One arginine stands out at this site, ringed in the starting model by glutamates from the binder. It belongs to the target, the ECF RNA polymerase sigma factor SigL from Devosia, and the binder is a 74-residue protein with three helices.

Target sequence: MRTLMLAALDGDAVAYRALLSELTRYLRPWFVRRLTPAHAAHAEDLVQETLLAVHTKRHTYDRTRPFTAWLHAVAHHKFVDHIRRYAIRPTVPLDDDAPIFAPDKATDSADRHDVEVALALVPGRTADLIRQTRLEGATVAEAAALHNMSETAAKVSIHRGLKSLMQKFAGGGK

Starting binder: HKLTVEETKAELLDLFDEIIEEKDDVDDIMDEMIEVFYLMVKENPSITPEEKEELEDYLIPQMQDVQAEAEANQ

In silico complex, binder last:
């Protein structure tokens, strides 16, 4: 596959057509292994979407790296994107409907201690963002400024941290 | 305030570094990198379709590097 890819990037149309044929044979079982049996029919659509992405993204390939690493990155991106779209319903946003913490500041030292213990399970900057917005009354914009990051990045970090905590609580005793 | 594409790439890279430090499984790392990309785009509605494509073109090499490092360590 790599030799055909390099030739195709240099303008060899015959190599490009051969590459597409080999990619189809490689990618079909690659997607089938990652799909549940209920979704195995999506493998053909995923192959076609990935072949299009190989075409549109071909100049992102770092020629100094293994082609399989690039191909898996492209295929994995298309797999995640396709699964999210094909879930039929929007995933219920975790940040909208799954409050893990009280919306107000902790009001005494015992409550703060329990929250601080839970936050020890979260990476440092993300734990600080959650503490500042959930316990200390900062807005997301104010907390973001303290860490020299955008409000958007701070929202993403908080979302990841809260999701991680929910997964740890769900796994810890149930 | 609208972020530039370059500022967005810098913030994505910081988030990717956190993901790489937190996780050991390559597929989990790449899944979370894609999820973070999706959330950054969703939470910044001023991103144009052209800017989204540029960010995707940036994402792919980052994921390629993660995959290649995992293969080299095998």
């Amino acid at each position: 596959m790599r030799t055909l890819m390099l030739a195709a990037l240099d303008g060899d149309a015959v190599a490009y057509r051969a590459l597409l044929s080999e990619l189809t044979r490689y990618l079909r079982p690659w997607f089938v292994r990652r799909l549940t049996p209920a979704h195995a029919a999506h493998a053909e659509d995923l192959v076609q979407e990935t072949l299009l992405a190989v075409h549109t993204k071909r100049h992102t390939y770092d020629r100094t790296r293994p082609f399989t690493a690039w191909l898996h990155a492209v295929a994995h991106h298309k797999f995640v994107d396709h699964i999210r779209r094909y879930a039929i319903r929007p995933t219920v946003p975790l940040d909208d409907d799954a409050p893990i913490f009280a919306p107000d500041k902790a009001t005494d030292s015992a409550d703060r201690h329990d929250v601080e213990v839970a936050l020890a399970l979260v990476p440092g900057r993300t734990a600080d963002l959650i503490r500042q917005t959930r316990l200390e009354g900062a807005t997301v914009a104010e907390a973001a400024a303290l860490h020299n990051m955008s409000e958007t990045a701070a929202k993403v970090s908080i979302h990841r941290g809260l999701k991680s905590l929910m997964q740890k609580f769900a796994g810890g005793g149930k | 305030h609208k972020l530039t594409v370059e500022e967005t790439k810098a913030e994505l890279l910081d988030l990717f570094d956190e993901i790489i430090e937190e996780k050991d499984d390559v597929d989990d790392i790449m899944d979370e990198m894609i999820e973070v990309f999706y959330l950054m785009v969703k939470e910044n509605p001023s991103i144009t379709p052209e800017e989204k494509e540029e960010l995707e073109d940036y994402l792919i090499p980052q994921m390629q590097d993660v995959q290649a490092e995992a293969e080299a360590n095998q």

Every structure and binding outcome here is a computer prediction, not a measurement. Replacements are always in the binder, and each mutant is compared with the parent sequence, meaning the best design so far.

What does Asn44Gln+Glu56Lys do? Asn44, in a loop, grazes the target's Thr152, while Glu56, in helix 3, forms a salt bridge with its Lys57 and rests against its His77. The mutant is expected to be a much weaker binder, and no reliable complex emerges. Repulsion between lysines is plausible, though neither replacement is tested alone.

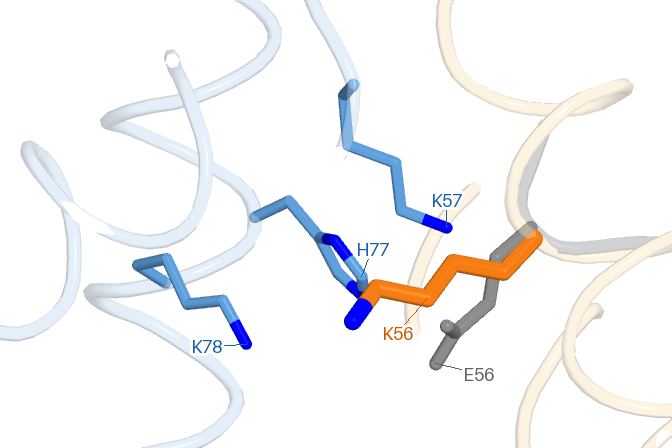
Glu56Lys is overlaid on the parent's pose near target Lys57, His77 and Lys78, with the old side chain gray, the new one orange and target residues blue. Throughout, dashed lines are the polar contacts of just the one model drawn; a bond that most other predictions lack is treated as absent in the text.

How does Glu56Lys fare alongside another replacement, in Glu22Asp+Glu56Lys? Glu22, in helix 1, touches the target's Pro123 and pairs with Arg160, that prominent arginine. The modelled interaction gets far weaker, again without a trustworthy pose. Aspartate keeps the charge with less reach, but the shared lysine could explain both results.

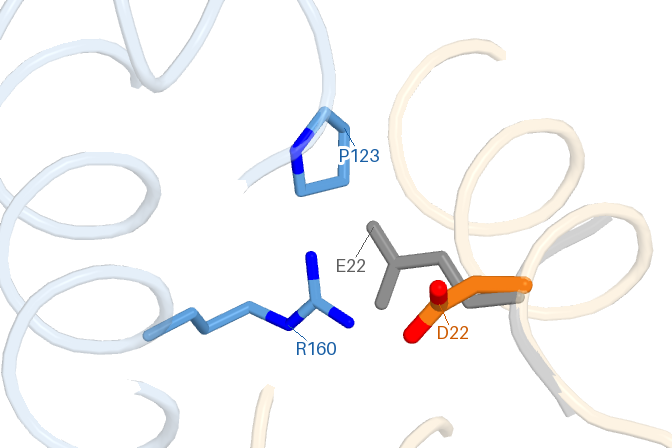
Glu22Asp is overlaid on the parent's pose beside target Pro123 and Arg160.

What about Glu22Tyr alone, at the same contact with the target's Pro123 and Arg160? It underperforms badly in silico and cannot be placed with confidence. Tyrosine is bulky and neutral, so the arginine probably favors an acidic partner here.

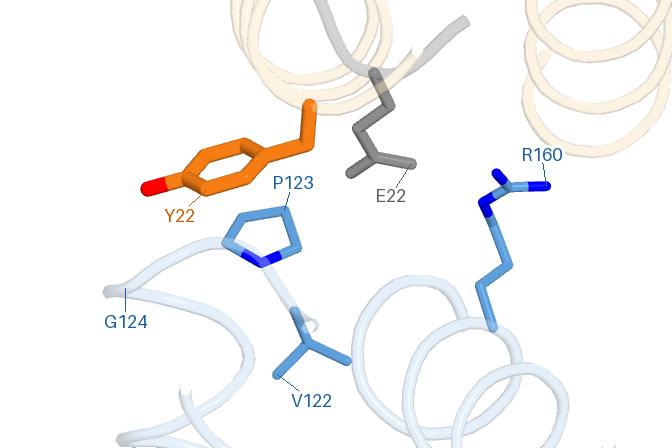
Glu22Tyr is shown with target Val122, Pro123, Gly124 and Arg160.

What follows from Glu11Leu+Glu22Met+Met30Ser? Glu11, in helix 1, hydrogen-bonds to the target's Ser150, including its backbone, and touches its Ala153. Glu22 pairs with target Arg160, and Met30, in helix 2, leans on target His76. This mutant is predicted to bind far more weakly, with no dependable pose. Two carboxylates and a hydrophobic contact are replaced together, so any of them could matter.

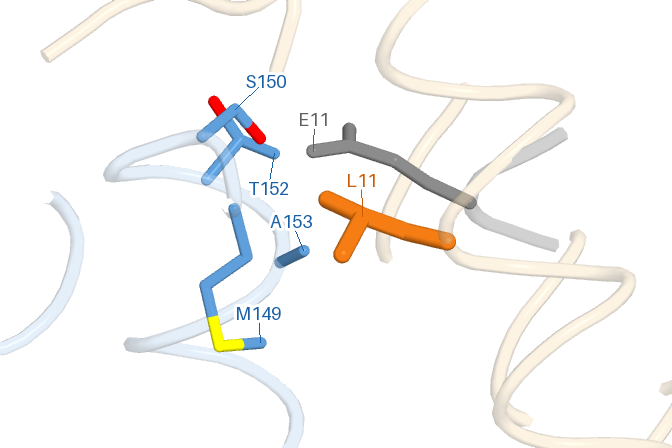
Glu11Leu is overlaid on the parent's pose near target Met149, Ser150, Thr152 and Ala153.

And Glu11Tyr+Glu43Ser+Ile60Thr? Besides Glu11 at the target's Ser150, this involves Glu43 of helix 2, paired with target Lys155, and Ile60 of helix 3, nestled against target Trp70, Val74 and His77. The modelled interface deteriorates sharply, leaving the binder's position uncertain. Lost polar bonds or poorer hydrophobic packing could be responsible.

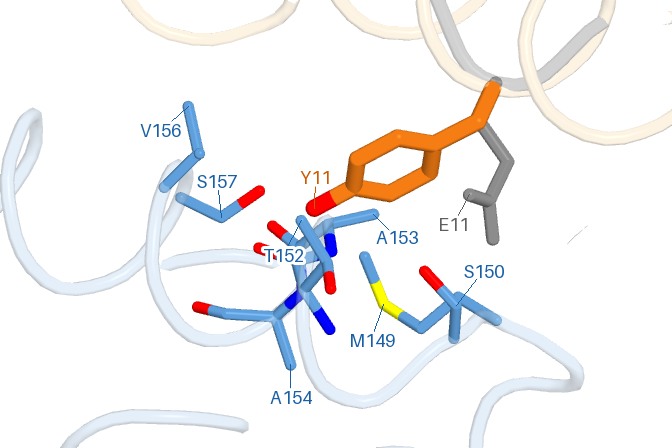
Glu11Tyr is overlaid on the parent's pose near target Ser150, Ala153 and Val156.

What happens when Glu11His alone changes the partner of the target's Ser150? A much weaker binder is expected, and no convincing complex forms. Histidine can hydrogen-bond, but like leucine and tyrosine it may lack the charge and geometry that suit glutamate to this target loop.

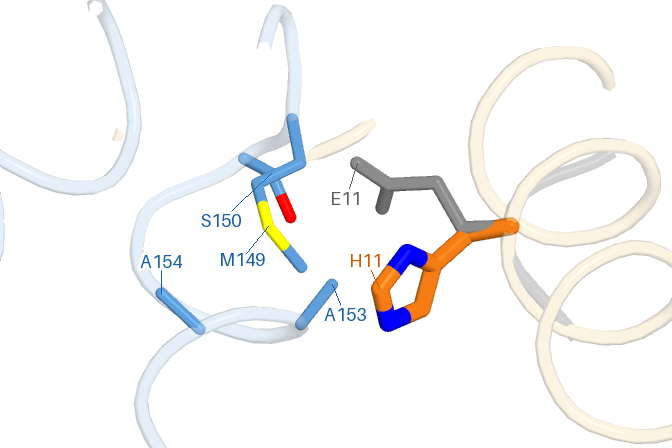
Glu11His is overlaid on the parent's pose near target Met149, Ser150, Ala153 and Ala154.

How does Gln67Met affect helix 3, where the glutamine lies against the target's Ala69 and His72? The mutant is predicted to bind more tightly and becomes the parent sequence. Methionine keeps both neighbors, and its nonpolar chain probably suits a methyl group and a ring better than an amide does. Elsewhere, binder Met30, Phe37 and Leu39 gain packing, while Glu43 loses its bridge to target Lys155.

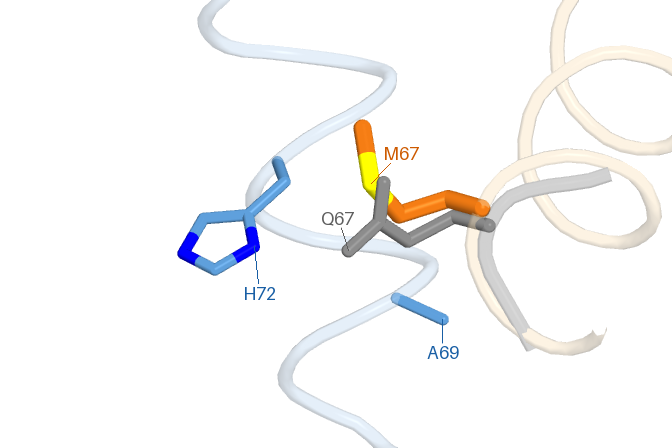
Gln67Met is shown with target Ala69 and His72.

What comes of Asp27Glu+Asp57Tyr+Glu71Leu? Asp27, in helix 2, touches the target's His76. In helix 3, Asp57 pairs with target Lys57 and contacts His59 and Thr60, while Glu71 hydrogen-bonds to target Thr68 and touches Ala69. The modelled interaction gets much weaker. Glu27 adds a salt bridge to target Arg34, Leu71 meets target Pro66 and Ala69, and Tyr57 bonds to the backbone of target Thr56. Losing the charge pair at position 57 may outweigh these gains, though it is not isolated here.

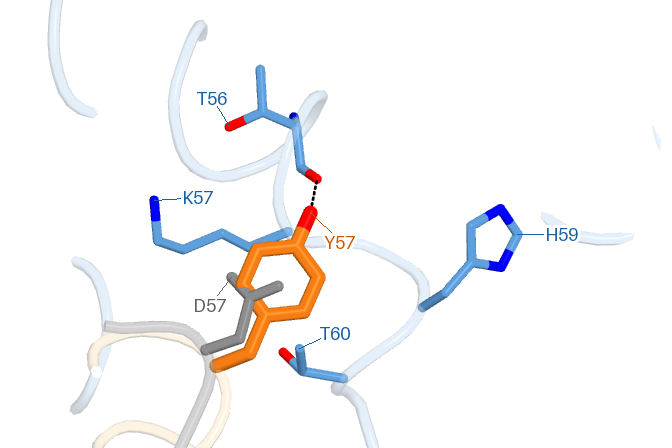
Asp57Tyr is shown with target Thr56, Lys57, His59 and Thr60.

What is the effect of Tyr38Glu, where a helix 2 ring rests against the target's Arg84? It underperforms in silico. Glutamate still touches the arginine but forms no salt bridge and sits near the target's Asp81. Repulsion between the acids likely contributes.

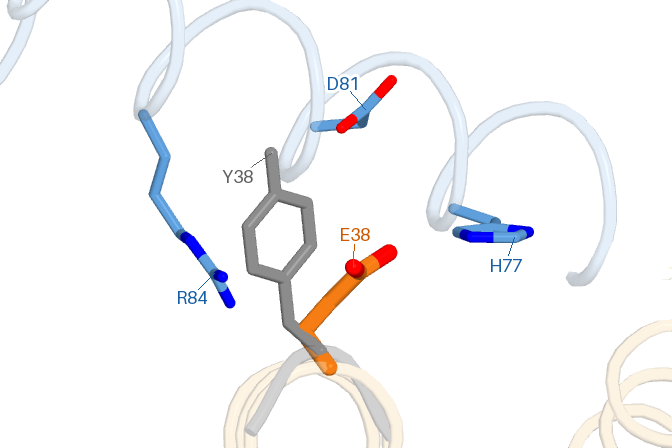
Tyr38Glu is shown with target His77, Asp81 and Arg84.

Where does Lys42Ile+Glu43Phe lead? In helix 2, Lys42 only brushes the target's Asp81, and Glu43 now pairs with its Arg84. The modelled interface deteriorates. Ile42 finds no lasting partner and Phe43 hardly reaches target Val92, so the mutant seems to give up a salt bridge for little packing.

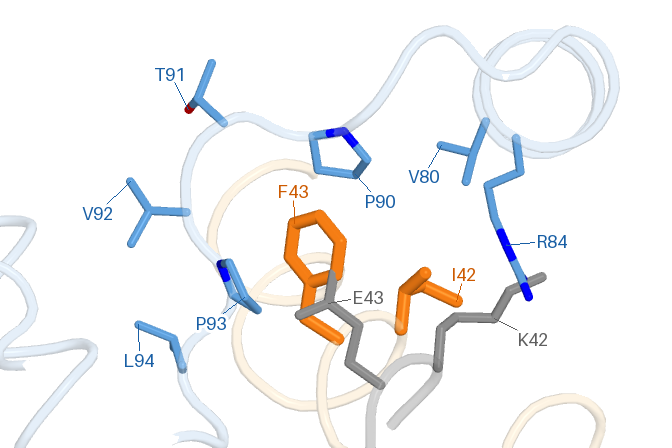
Lys42Ile+Glu43Phe is shown with target Arg84, Thr91, Val92 and Leu94.

What does Asp65Ala+Glu71Met bring to helix 3? Asp65 forms a salt bridge with the target's Arg65, and Glu71 contacts its Thr68 and Ala69. The modelled interaction gets stronger, and both replacements are carried forward. Ala65 rests against the arginine, Met71 lies on the threonine and alanine, and binder Ile60 gains contact with target Trp70. Nonpolar packing may more than repay the lost polar bonds, though the credit cannot be divided.

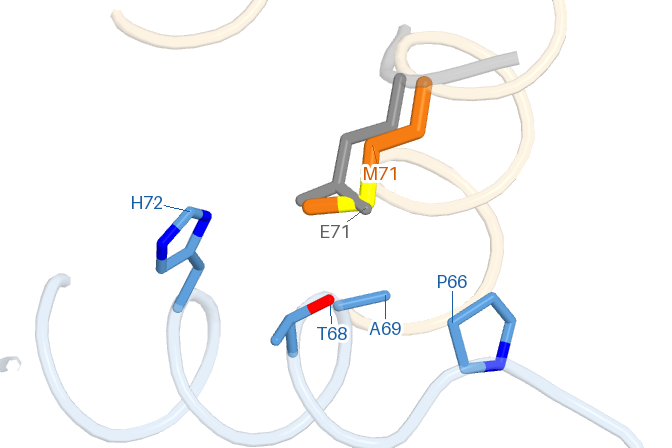
Glu71Met is shown with target Pro66, Thr68, Ala69 and His72.

How about Asp57Thr, where the aspartate pairs with the target's Lys57 and touches its Thr60? The mutant is predicted to bind much more weakly. Threonine scarcely reaches either residue. Like tyrosine earlier, it is uncharged, which suggests that this salt bridge matters.

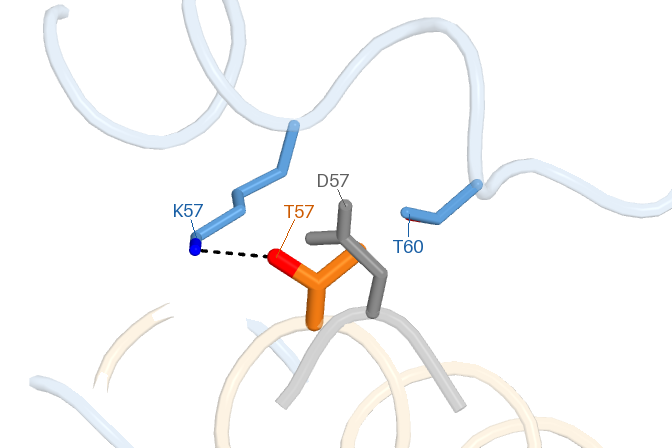
Asp57Thr is shown with target Lys57 and Thr60.

What results from Asp14Trp+Met30Ile+Gln64Leu? Asp14, in helix 1, pairs with the target's Arg125, and Met30 touches its Ala73 and His76. Gln64, in helix 3, lies among target residues including Tyr61 and Trp70, bonding to the backbone of Asp62 and Pro66. In silico the mutant underperforms severely and has no credible pose. The lost charge pair or ill-fitting branched side chains might be the cause.

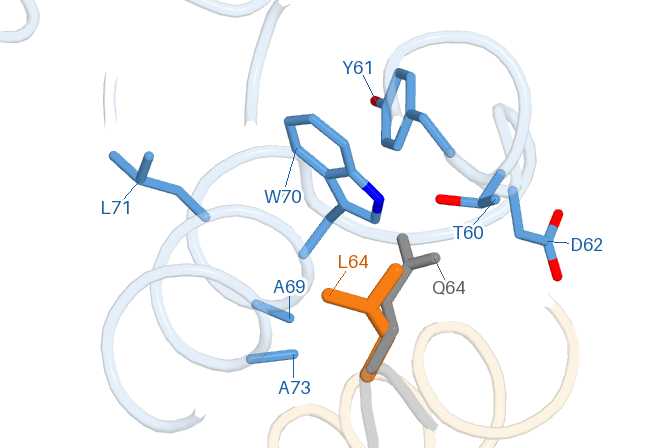
Gln64Leu is overlaid on the parent's pose near target Tyr61, Asp62, Ala69 and Trp70.

And what of Asp31Ser+Pro61Ala+Gln64Ala? Asp31, in helix 2, hydrogen-bonds to the target's His76, Pro61 in helix 3 touches its Thr60, and Gln64 holds the backbone bonds just described. This is expected to be a stronger binder, and it becomes the parent sequence. Ser31 keeps the histidine bond, Ala61 skims the threonine, and Ala64 touches only target Trp70, so the glutamine's bonds appear dispensable. Binder Ile60 and Met63 gain contact with target His77. Removing proline may steady the helix, but no replacement is tested separately.

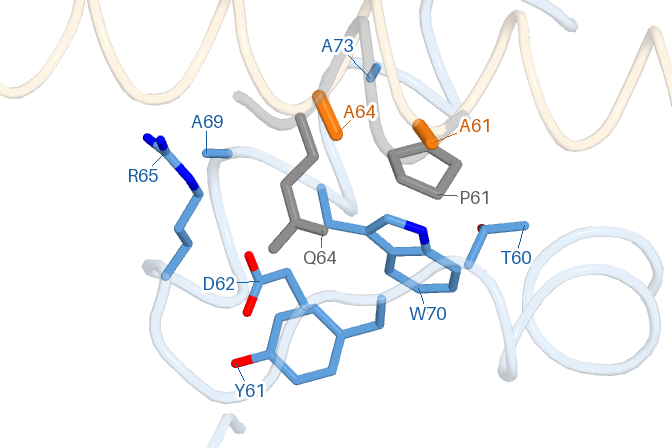
Pro61Ala+Gln64Ala is shown with target Thr60, Asp62, Arg65 and Trp70.

How does Ile34Thr behave in helix 2, where isoleucine sits against the target's His76, His77 and Val80? The modelled interaction gets weaker. Threonine keeps only the valine, and binder Ser31 loses its bond to target His76. The smaller, more polar side chain probably fills this spot less well.

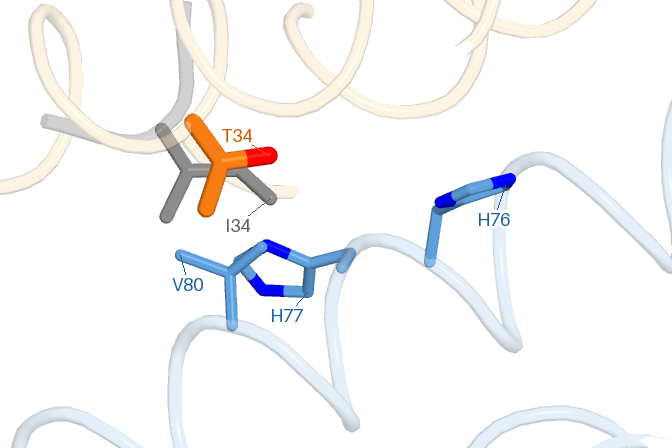
Ile34Thr is shown with target His76, His77 and Val80.

What do we get from Asp27Ser+Glu32Trp+Glu43Asn, all in helix 2? Asp27 contacts the target's His76, Glu32 pairs with its Arg160, and Glu43 now hydrogen-bonds to its Thr91. The modelled interface deteriorates greatly. Ser27 and Asn43 barely reach those partners, while Trp32 lies against target Arg160, Lys163 and Ser164. Its packing seemingly cannot make up for the polar bonds lost across these positions.

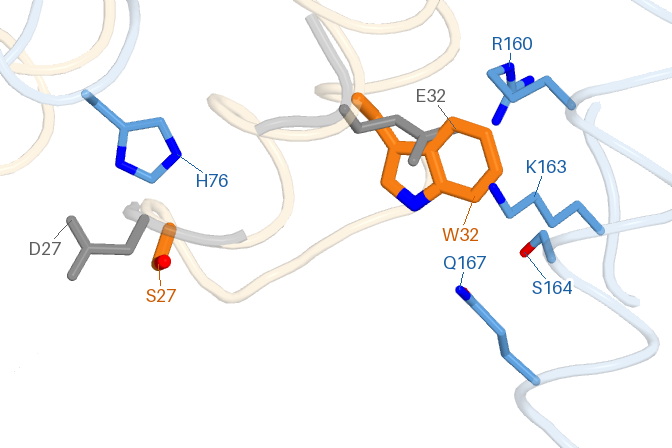
Asp27Ser+Glu32Trp is shown with target His76, Arg160, Lys163 and Ser164.

The best design overall carries Asp31Ser+Pro61Ala+Gln64Ala+Asp65Ala+Gln67Met+Glu71Met. It has a confidently modelled interface and is predicted to bind far more tightly than the starting binder.

Final binder: HKLTVEETKAELLDLFDEIIEEKDDVDDIMSEMIEVFYLMVKENPSITPEEKEELEDYLIAQMAAVMAEAMANQ

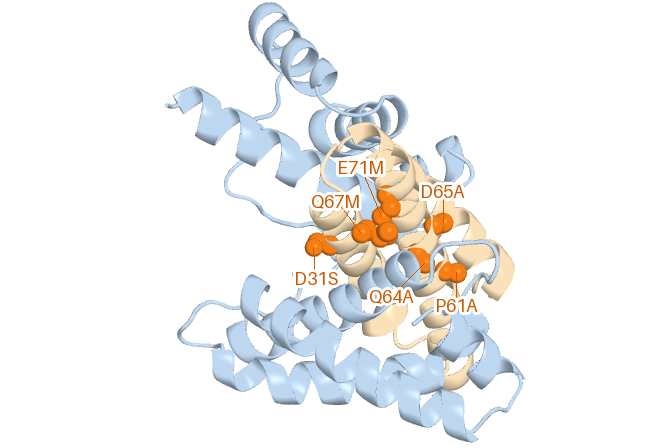
The whole final complex is shown with the target pale blue, the binder pale orange and side chains that differ from the start as orange spheres.

For this target, the predictions favor acidic anchors combined with nonpolar packing. Single replacements support keeping binder Glu11 at the target's Ser150, Glu22 at its Arg160 and Asp57 at its Lys57. Binder Asp14, Glu32 and Glu56 also face basic residues, though their evidence comes only from combined changes.

For packing, the predictions favor Ile34 against the target's His76, His77 and Val80, Tyr38 against its Arg84, and Met67 against its Ala69 and His72. They also support, as groups, Ala65 with Met71, and the small residues Ser31, Ala61 and Ala64. They argue against neutralizing the acidic anchors, putting a smaller polar residue at position 34, placing an acid near the target's Asp81, and adding hydrophobic side chains where they find little to touch.